User: The target is a THAP4-like heme-binding beta-barrel domain-containing protein from Actinophytocola.

Target sequence: MDELVGEWSSKASGLHHSTFEDEAFGFLASGDGWYQFSRPDYADIAYFHWRRTGPGQIELTWLAAREIFGGVVTEQSPESERPSLSYRVGEENTPLGGRTVVLRLNPAVGLASEFGLVSRTPVPMAKGDLR

Starting nanobody, numbered sequentially: QVQLVESGGGLVQAGGSLRLSCAASGAISSLKAMTWFRQAPGKEREFVAAVRLRPGFETYLPSVKGRFTISRDNAKNTVYLQMSSLKPEDTAVYYCGGKKRGFRFNERSYDYWGQGTQVTVSS

A model of the two together, with the target as the first chain:
């Protein structure tokens, strides 16, 4: 299984934590994925296709995105940017004294560059789902 | 086409305060967010704070949260960055960015940039 495949959350990293904002990724083995930025009563969900371009290197192609505010869903056109990202996956000690699997991205897609593993069996984020 | 003009930079002692302004003009109804970035010498451009214009809310780089406040004056189409408790590591050129869609803070996703204003914090 590709080490990138999984569900990842900035809250799960234990390194940088917001009290009410979160960023999450789903990387599916199919080459589909999703990114979510969320806070109370707001989410921005962007779908993408990803492909490996070299060791520790991927490129994202943005697909449709959705904005959810106050229960109202607004569809968004894909962004034209095709980010090239480097990544590293490894076990790290957390400030809470445990170990977790951490995904590090460069550059960041949103604010966070560090994400903790939530699940190795990510699911597609369907219309109306929130994480 | 949107034009962004920053002002309010300068030299200040550590512990001091500055207020930066970013005035927007042109096709400003197309903007979804306005954002402050900064770039120190030899460093990559770094996100500092953003305000989403519709719906209105703010988000911050964690290291500046509690010290910096982003705000807006819709009548003047201007966004402010109130900086307090300034540290020498806040020294940078501060840039205003504008974006038409999404809420991703990678600098390459921004559609418009100002020319920057220098902030220098002396020890």
């Amino acid at each position: 299984m590709d080490e990138l495949v999984g569900e990842w959350s900035s809250k799960a990293s234990g390194l940088h934590h917001s009290t009410f904002e979160d960023e999450a990724f789903g990387f599916l083995a199919s080459g589909d994925g999703w990114y979510q930025f969320s806070r109370p009563d707001y989410a921005d969900i962007a779908y993408f296709h990803w492909r490996r371009t070299g060791p520790g290197q991927i490129e994202l192609t943005w697909l449709a995105a959705r904005e959810i505010f106050g229960g109202v869903v607004t569809e968004q056109s894909p962004e034209s940017e095709r980010p090239s990202l480097s990544y590293r996956v490894g076990e790290e000690n957390t400030p809470l004294g445990g170990r977790t699997v951490v995904l590090r991205l460069n550059p960041a897609v949103g604010l966070a560059s560090e994400f903790g593993l939530v699940s190795r069996t990510p699911v597609p984020m369907a219309k109306g789902d929130l994480r | 086409q949107v034009q962004l003009v920053e002002s309010g930079g300068g030299l200040v002692q550590a512990g001091g305060s500055l207020r930066l302004s970013c005035a927007a003009s042109g096709a400003i109804s197309s903007l979804k967010a306005m954002t402050w970035f900064r770039q120190a010498p030899g460093k990559e451009r770094e996100f500092v704070a953003a305000v989403r214009l519709r719906p209105g809310f703010e988000t911050y780089l964690p290291s500046v949260k509690g010290r910096f406040t982003i705000s807006r004056d819709n009548a003047k189409n201007t966004v402010y960055l109130q900086m307090s408790s300034l540290k020498p590591e806040d020294t940078a050129v501060y840039y205003c960015g504008g974006k038409k869609r999404g809420f991703r803070f990678n600098e390459r996703s921004y559609d418009y940039w100002g020319q920057g204003t220098q902030v220098t914090v002396s020890s």

All structures and outcomes here are computed predictions, not measurements, and real binding may differ.

What do the nanobody substitutions R104S and R108I in CDR3 do?

Expert: They are expected to reduce affinity, so the starting design remains the parent, the best so far. R104 lies against target W62 and V109 and forms a salt bridge with E79, while R108 only grazes target E81. The variant cannot be placed reliably, perhaps because serine lacks arginine's reach and charge.

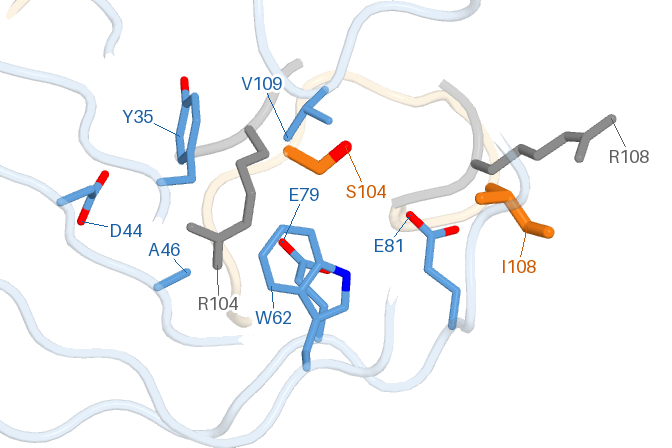
R104S and R108I near target W62, E79 and E81, with old side chains gray, new ones orange and target residues blue. The close-ups each come from a single predicted structure, whose polar contacts are dashed; some don't hold up in repeat predictions, and the text doesn't count them.

User: What about R52K in CDR2 with N106M in CDR3?

Expert: This variant is predicted to bind better and becomes the parent. K52 preserves the packing on target Y42 and salt bridge to E67. Where N106 skimmed the surface, M106 packs against target P83 and V109 and forms a backbone hydrogen bond with V109. Methionine plausibly suits this nonpolar patch, though neither substitution is tested alone.

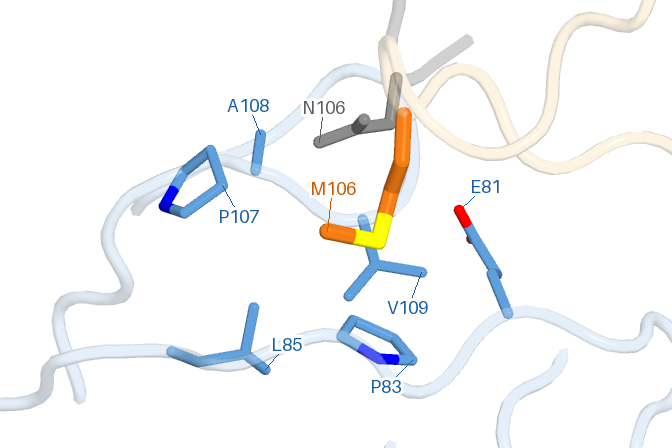
N106M beside target P83 and V109.

User: How do F57N and R108G fare?

Expert: They are expected to reduce affinity sharply. F57 in CDR2 rests on target F37, R39 and Y42, a surface that small, polar asparagine probably cannot cover. R108 has only a faint contact with target E81 to lose. No dependable pose emerges.

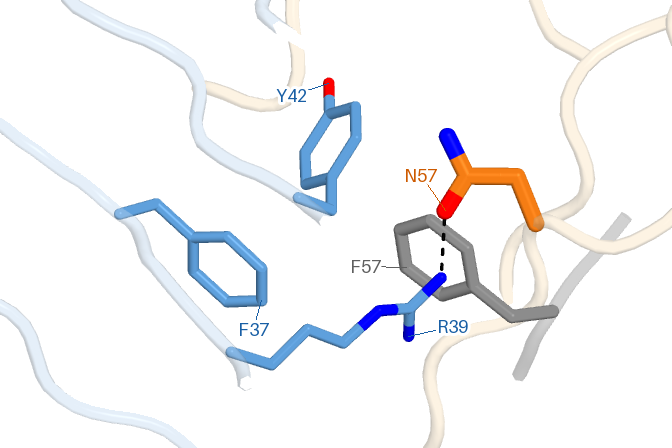
F57N with target F37, R39 and Y42.

User: And R108Y with S109Q?

Expert: The pair is expected to enhance affinity and is carried forward. Unlike R108, Y108 packs against target E81 and P83 and hydrogen-bonds to E79. Position 109 trades a backbone hydrogen bond to target E81 for a hydrogen bond to E79. These gains apparently outweigh the loss of a salt bridge from binder K99 to target E79.

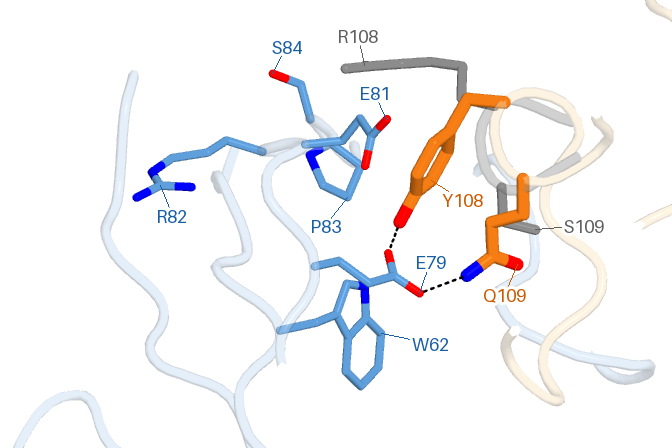
R108Y and S109Q near target E79, E81 and P83.

User: What happens with G102F and F103L in CDR3?

Expert: The design is predicted to bind far worse. F103 covers target D44, E67 and Q76, of which L103 keeps only D44. F102 reaches target E67, T74 and Q76, where glycine hardly made contact, but binder F57 loses target F37. Moving the ring may disturb neighboring packing.

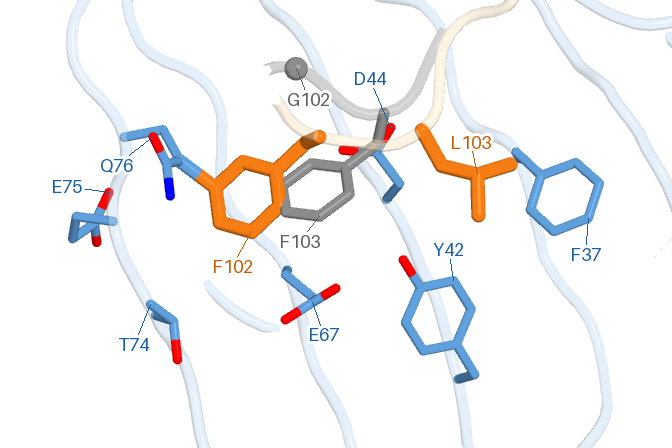
G102F and F103L with target D44, E67, T74 and Q76.

User: What about R101G, G102F and F103L together?

Expert: This combination is predicted to bind better and becomes the parent. F102 now lies across target D44, A65, R66, E67, T74, E75 and Q76, with a backbone hydrogen bond to Q76, while L103 just brushes D44. Only R101G separates this trial from the previous one. Neither R101 nor G101 makes much contact, so glycine may give the loop the freedom to seat the ring.

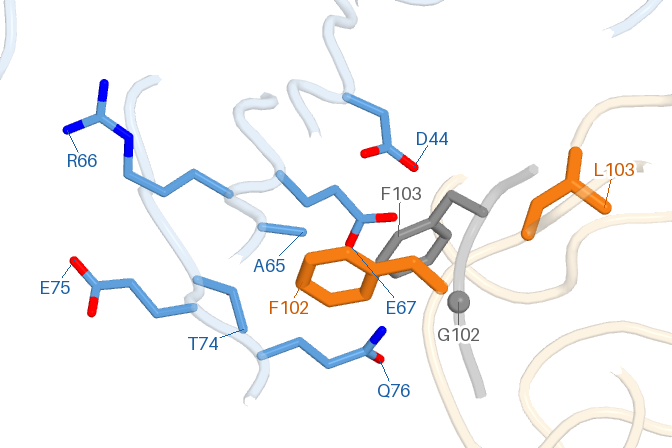
G102F and F103L among target D44, A65, E67 and Q76.

User: How about K52F and Q109R?

Expert: Expected affinity falls steeply, and the model finds no convincing pose. Phenylalanine cannot reproduce K52's salt bridge to target E67. Arginine complements target E79 in charge, but might not fit where Q109 packs and hydrogen-bonds against it.

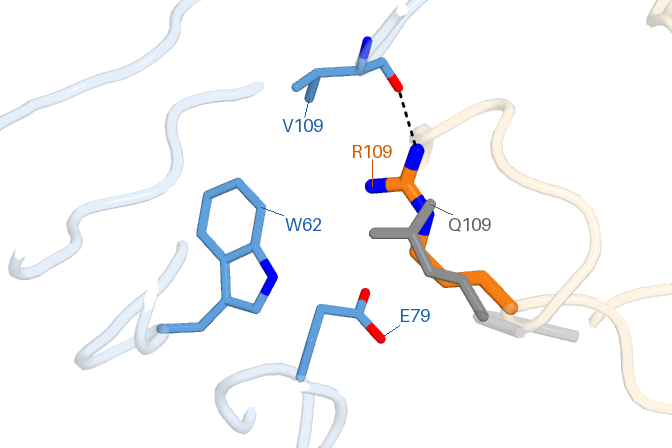
Q109R near target W62, E79 and V109.

User: What do G101Y and F105G do?

Expert: They are expected to reduce affinity greatly. Glycine removes the CDR3 ring that sits on target F37, G110 and L111, while tyrosine may crowd the loop near target Q76. With no reliable pose, either explanation is possible.

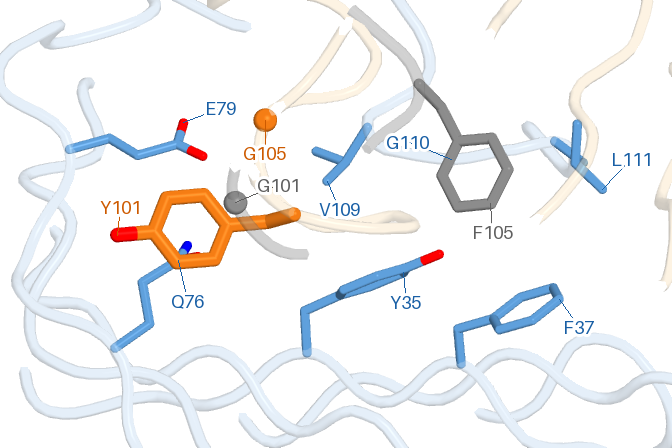
G101Y and F105G overlaid on the parent's pose, near target F37, Q76 and L111.

User: And M106S, Y108K and Q109S?

Expert: Predicted binding is much worse. In the parent, M106 packs on target V109, Y108 engages target W62, E81 and P83, and Q109 holds target E79. Their replacements make only glancing contacts, even lysine beside the acidic E81. The pose shifts, and binder F102 exchanges target R66, E67 and T74 for A46 and W62.

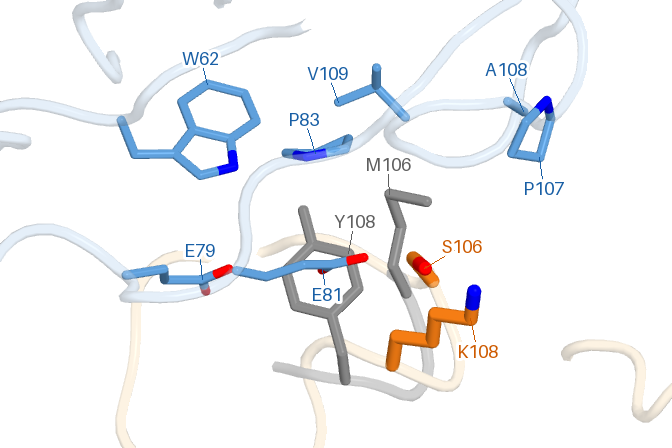
M106S and Y108K beside target E81, P83 and V109.

User: What follows from R54H and F105V?

Expert: The variant is predicted to bind far worse, and its placement is uncertain. R54 in CDR2 scarcely meets target E67, whereas F105 covers target F37, G110 and L111. Valine is hydrophobic but may be too short for that patch, although R54H could also contribute.

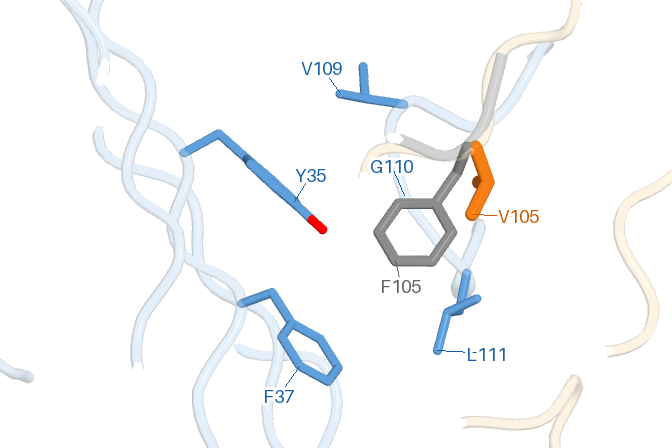
F105V with target F37, G110 and L111.

User: What about S30T, G56D and E107D?

Expert: Expected affinity is essentially unchanged, and the parent stays. These positions, in CDR1, CDR2 and CDR3 respectively, make no lasting target contact before or after, which probably explains their tolerance.

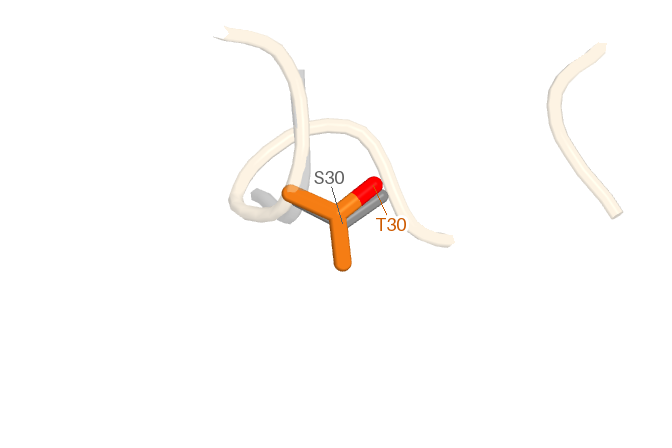
S30T, with no target residue close enough to draw.

User: How do F57Y, F102T and M106E fare?

Expert: Together they are expected to reduce affinity severely, and no trustworthy pose results. Tyrosine adds a hydroxyl where F57 meets target F37, R39 and Y42. Threonine gives up F102's broad packing on the target's strands, and glutamate brings charge beside target V109. Any of these could be costly.

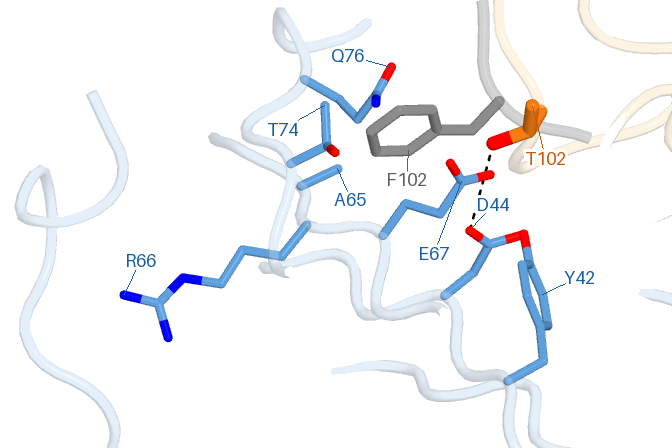
F102T near target D44, E67, T74 and Q76.

User: And L53F in CDR2 with K99I in CDR3?

Expert: These are expected to enhance affinity, and both join the parent. Neither L53 nor the new residues touch the target steadily, and I99 gives up a salt bridge to target E79 that K99 had regained. The contacts do not explain the gain.

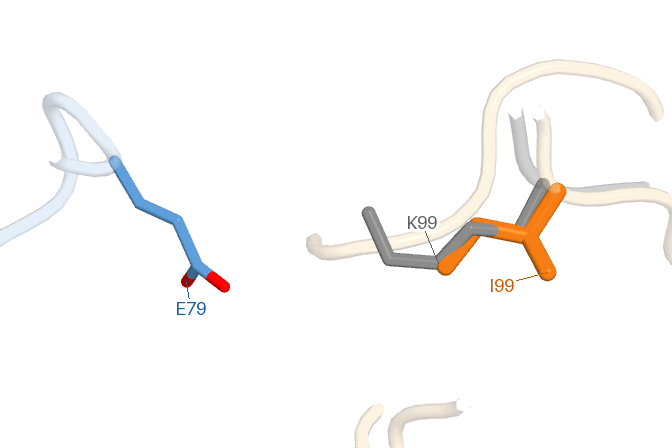
K99I and target E79.

User: What do G101P, R104N and M106Q do?

Expert: This design is predicted to bind much worse and has no settled pose. Asparagine cannot keep R104's salt bridges to target D44 and E79, and glutamine is more polar than the methionine against target V109. Proline may also stiffen the loop near target Q76.

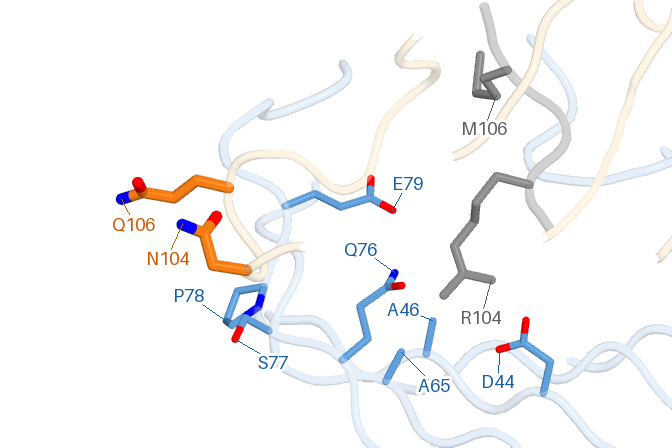
R104N and M106Q overlaid on the parent's pose, with target D44 and E79.

User: How about P55F with F102E?

Expert: A large reduction in affinity is expected. P55 in CDR2 fits against target Y42 and F69, where phenylalanine may be too bulky. Glutamate at 102 would replace a ring with negative charge beside target D44 and E67. Repulsion is plausible, but the new contacts cannot be modelled confidently.

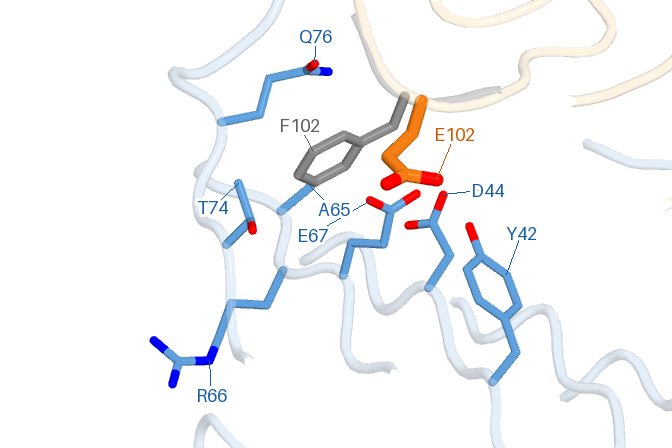
F102E overlaid on the parent's pose, near target D44 and E67.

User: And P55A with F105H?

Expert: The pair is predicted to bind far worse. A55 retains proline's partners, target Y42 and F69. H105 keeps target L111 and forms a backbone hydrogen bond with G110, but loses F37. Binder F102 also loses target A65, T74 and E75, suggesting that a more polar ring at 105 may unsettle the loop, though P55A cannot be excluded.

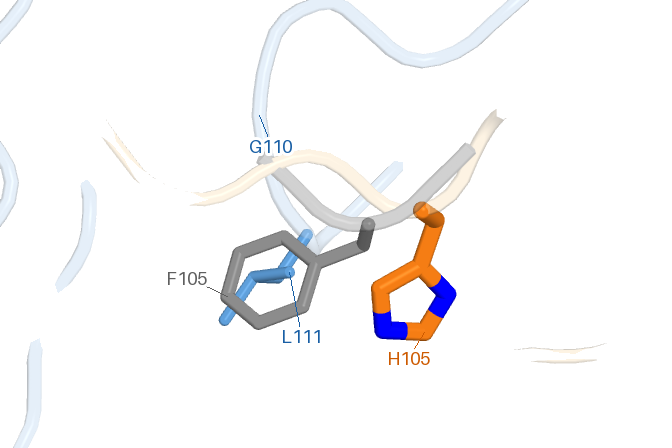
F105H beside target G110 and L111, with the parent overlaid on the new pose.

User: What happens with R54G, E58K and F102W?

Expert: They are expected to reduce affinity greatly, leaving the pose unresolved. R54 only grazes target E67, and E58 makes a backbone hydrogen bond to target R39. Lysine might be repelled by that arginine, while tryptophan may be too large for F102's place on the target's strands.

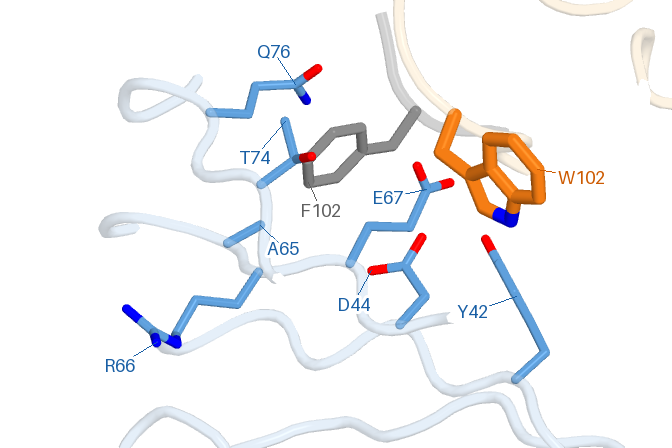
F102W overlaid on the parent's pose, near target A65, E67 and Q76.

User: Which design is best overall, and what does this target want?

Expert: The best carries R52K, L53F, K99I, R101G, G102F, F103L, N106M, R108Y and S109Q, and is predicted to bind far better than the start.

Its sequence: QVQLVESGGGLVQAGGSLRLSCAASGAISSLKAMTWFRQAPGKEREFVAAVKFRPGFETYLPSVKGRFTISRDNAKNTVYLQMSSLKPEDTAVYYCGGIKGFLRFMEYQYDYWGQGTQVTVSS

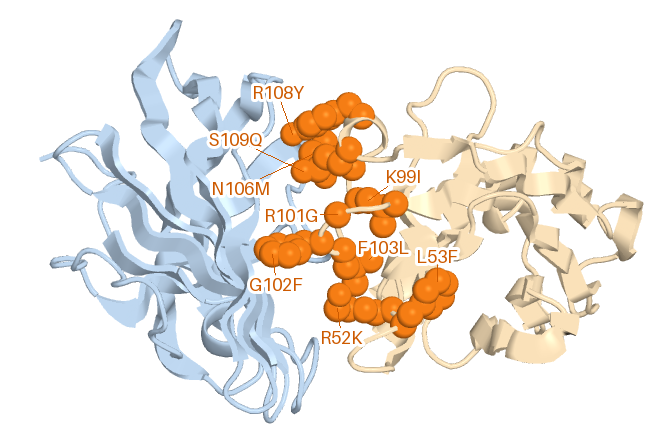
The final complex, with the target pale blue, the binder pale orange and substituted side chains as orange spheres.

In CDR3, the predictions favor phenylalanine at 102 across the target's strands, paired with glycine at 101, and another phenylalanine at 105 on target F37, G110 and L111. They also favor nonpolar M106 against target V109, aromatic Y108 over target E81 and P83, positive R104 between target D44 and E79, and Q109 hydrogen-bonding to target E79.

In CDR2, they favor a positive residue at 52 for target E67, compact P55 against target Y42 and F69, and aromatic F57 on target F37, R39 and Y42. Binder E58, T59 and framework F47 complete the modelled interface at target R39, E21 and L111, respectively.

The predictions disfavor replacing the rings at 57, 102 and 105, making 106 polar, or removing the charge at 52 or 104. Because these substitutions come in groups, each individual preference remains an inference.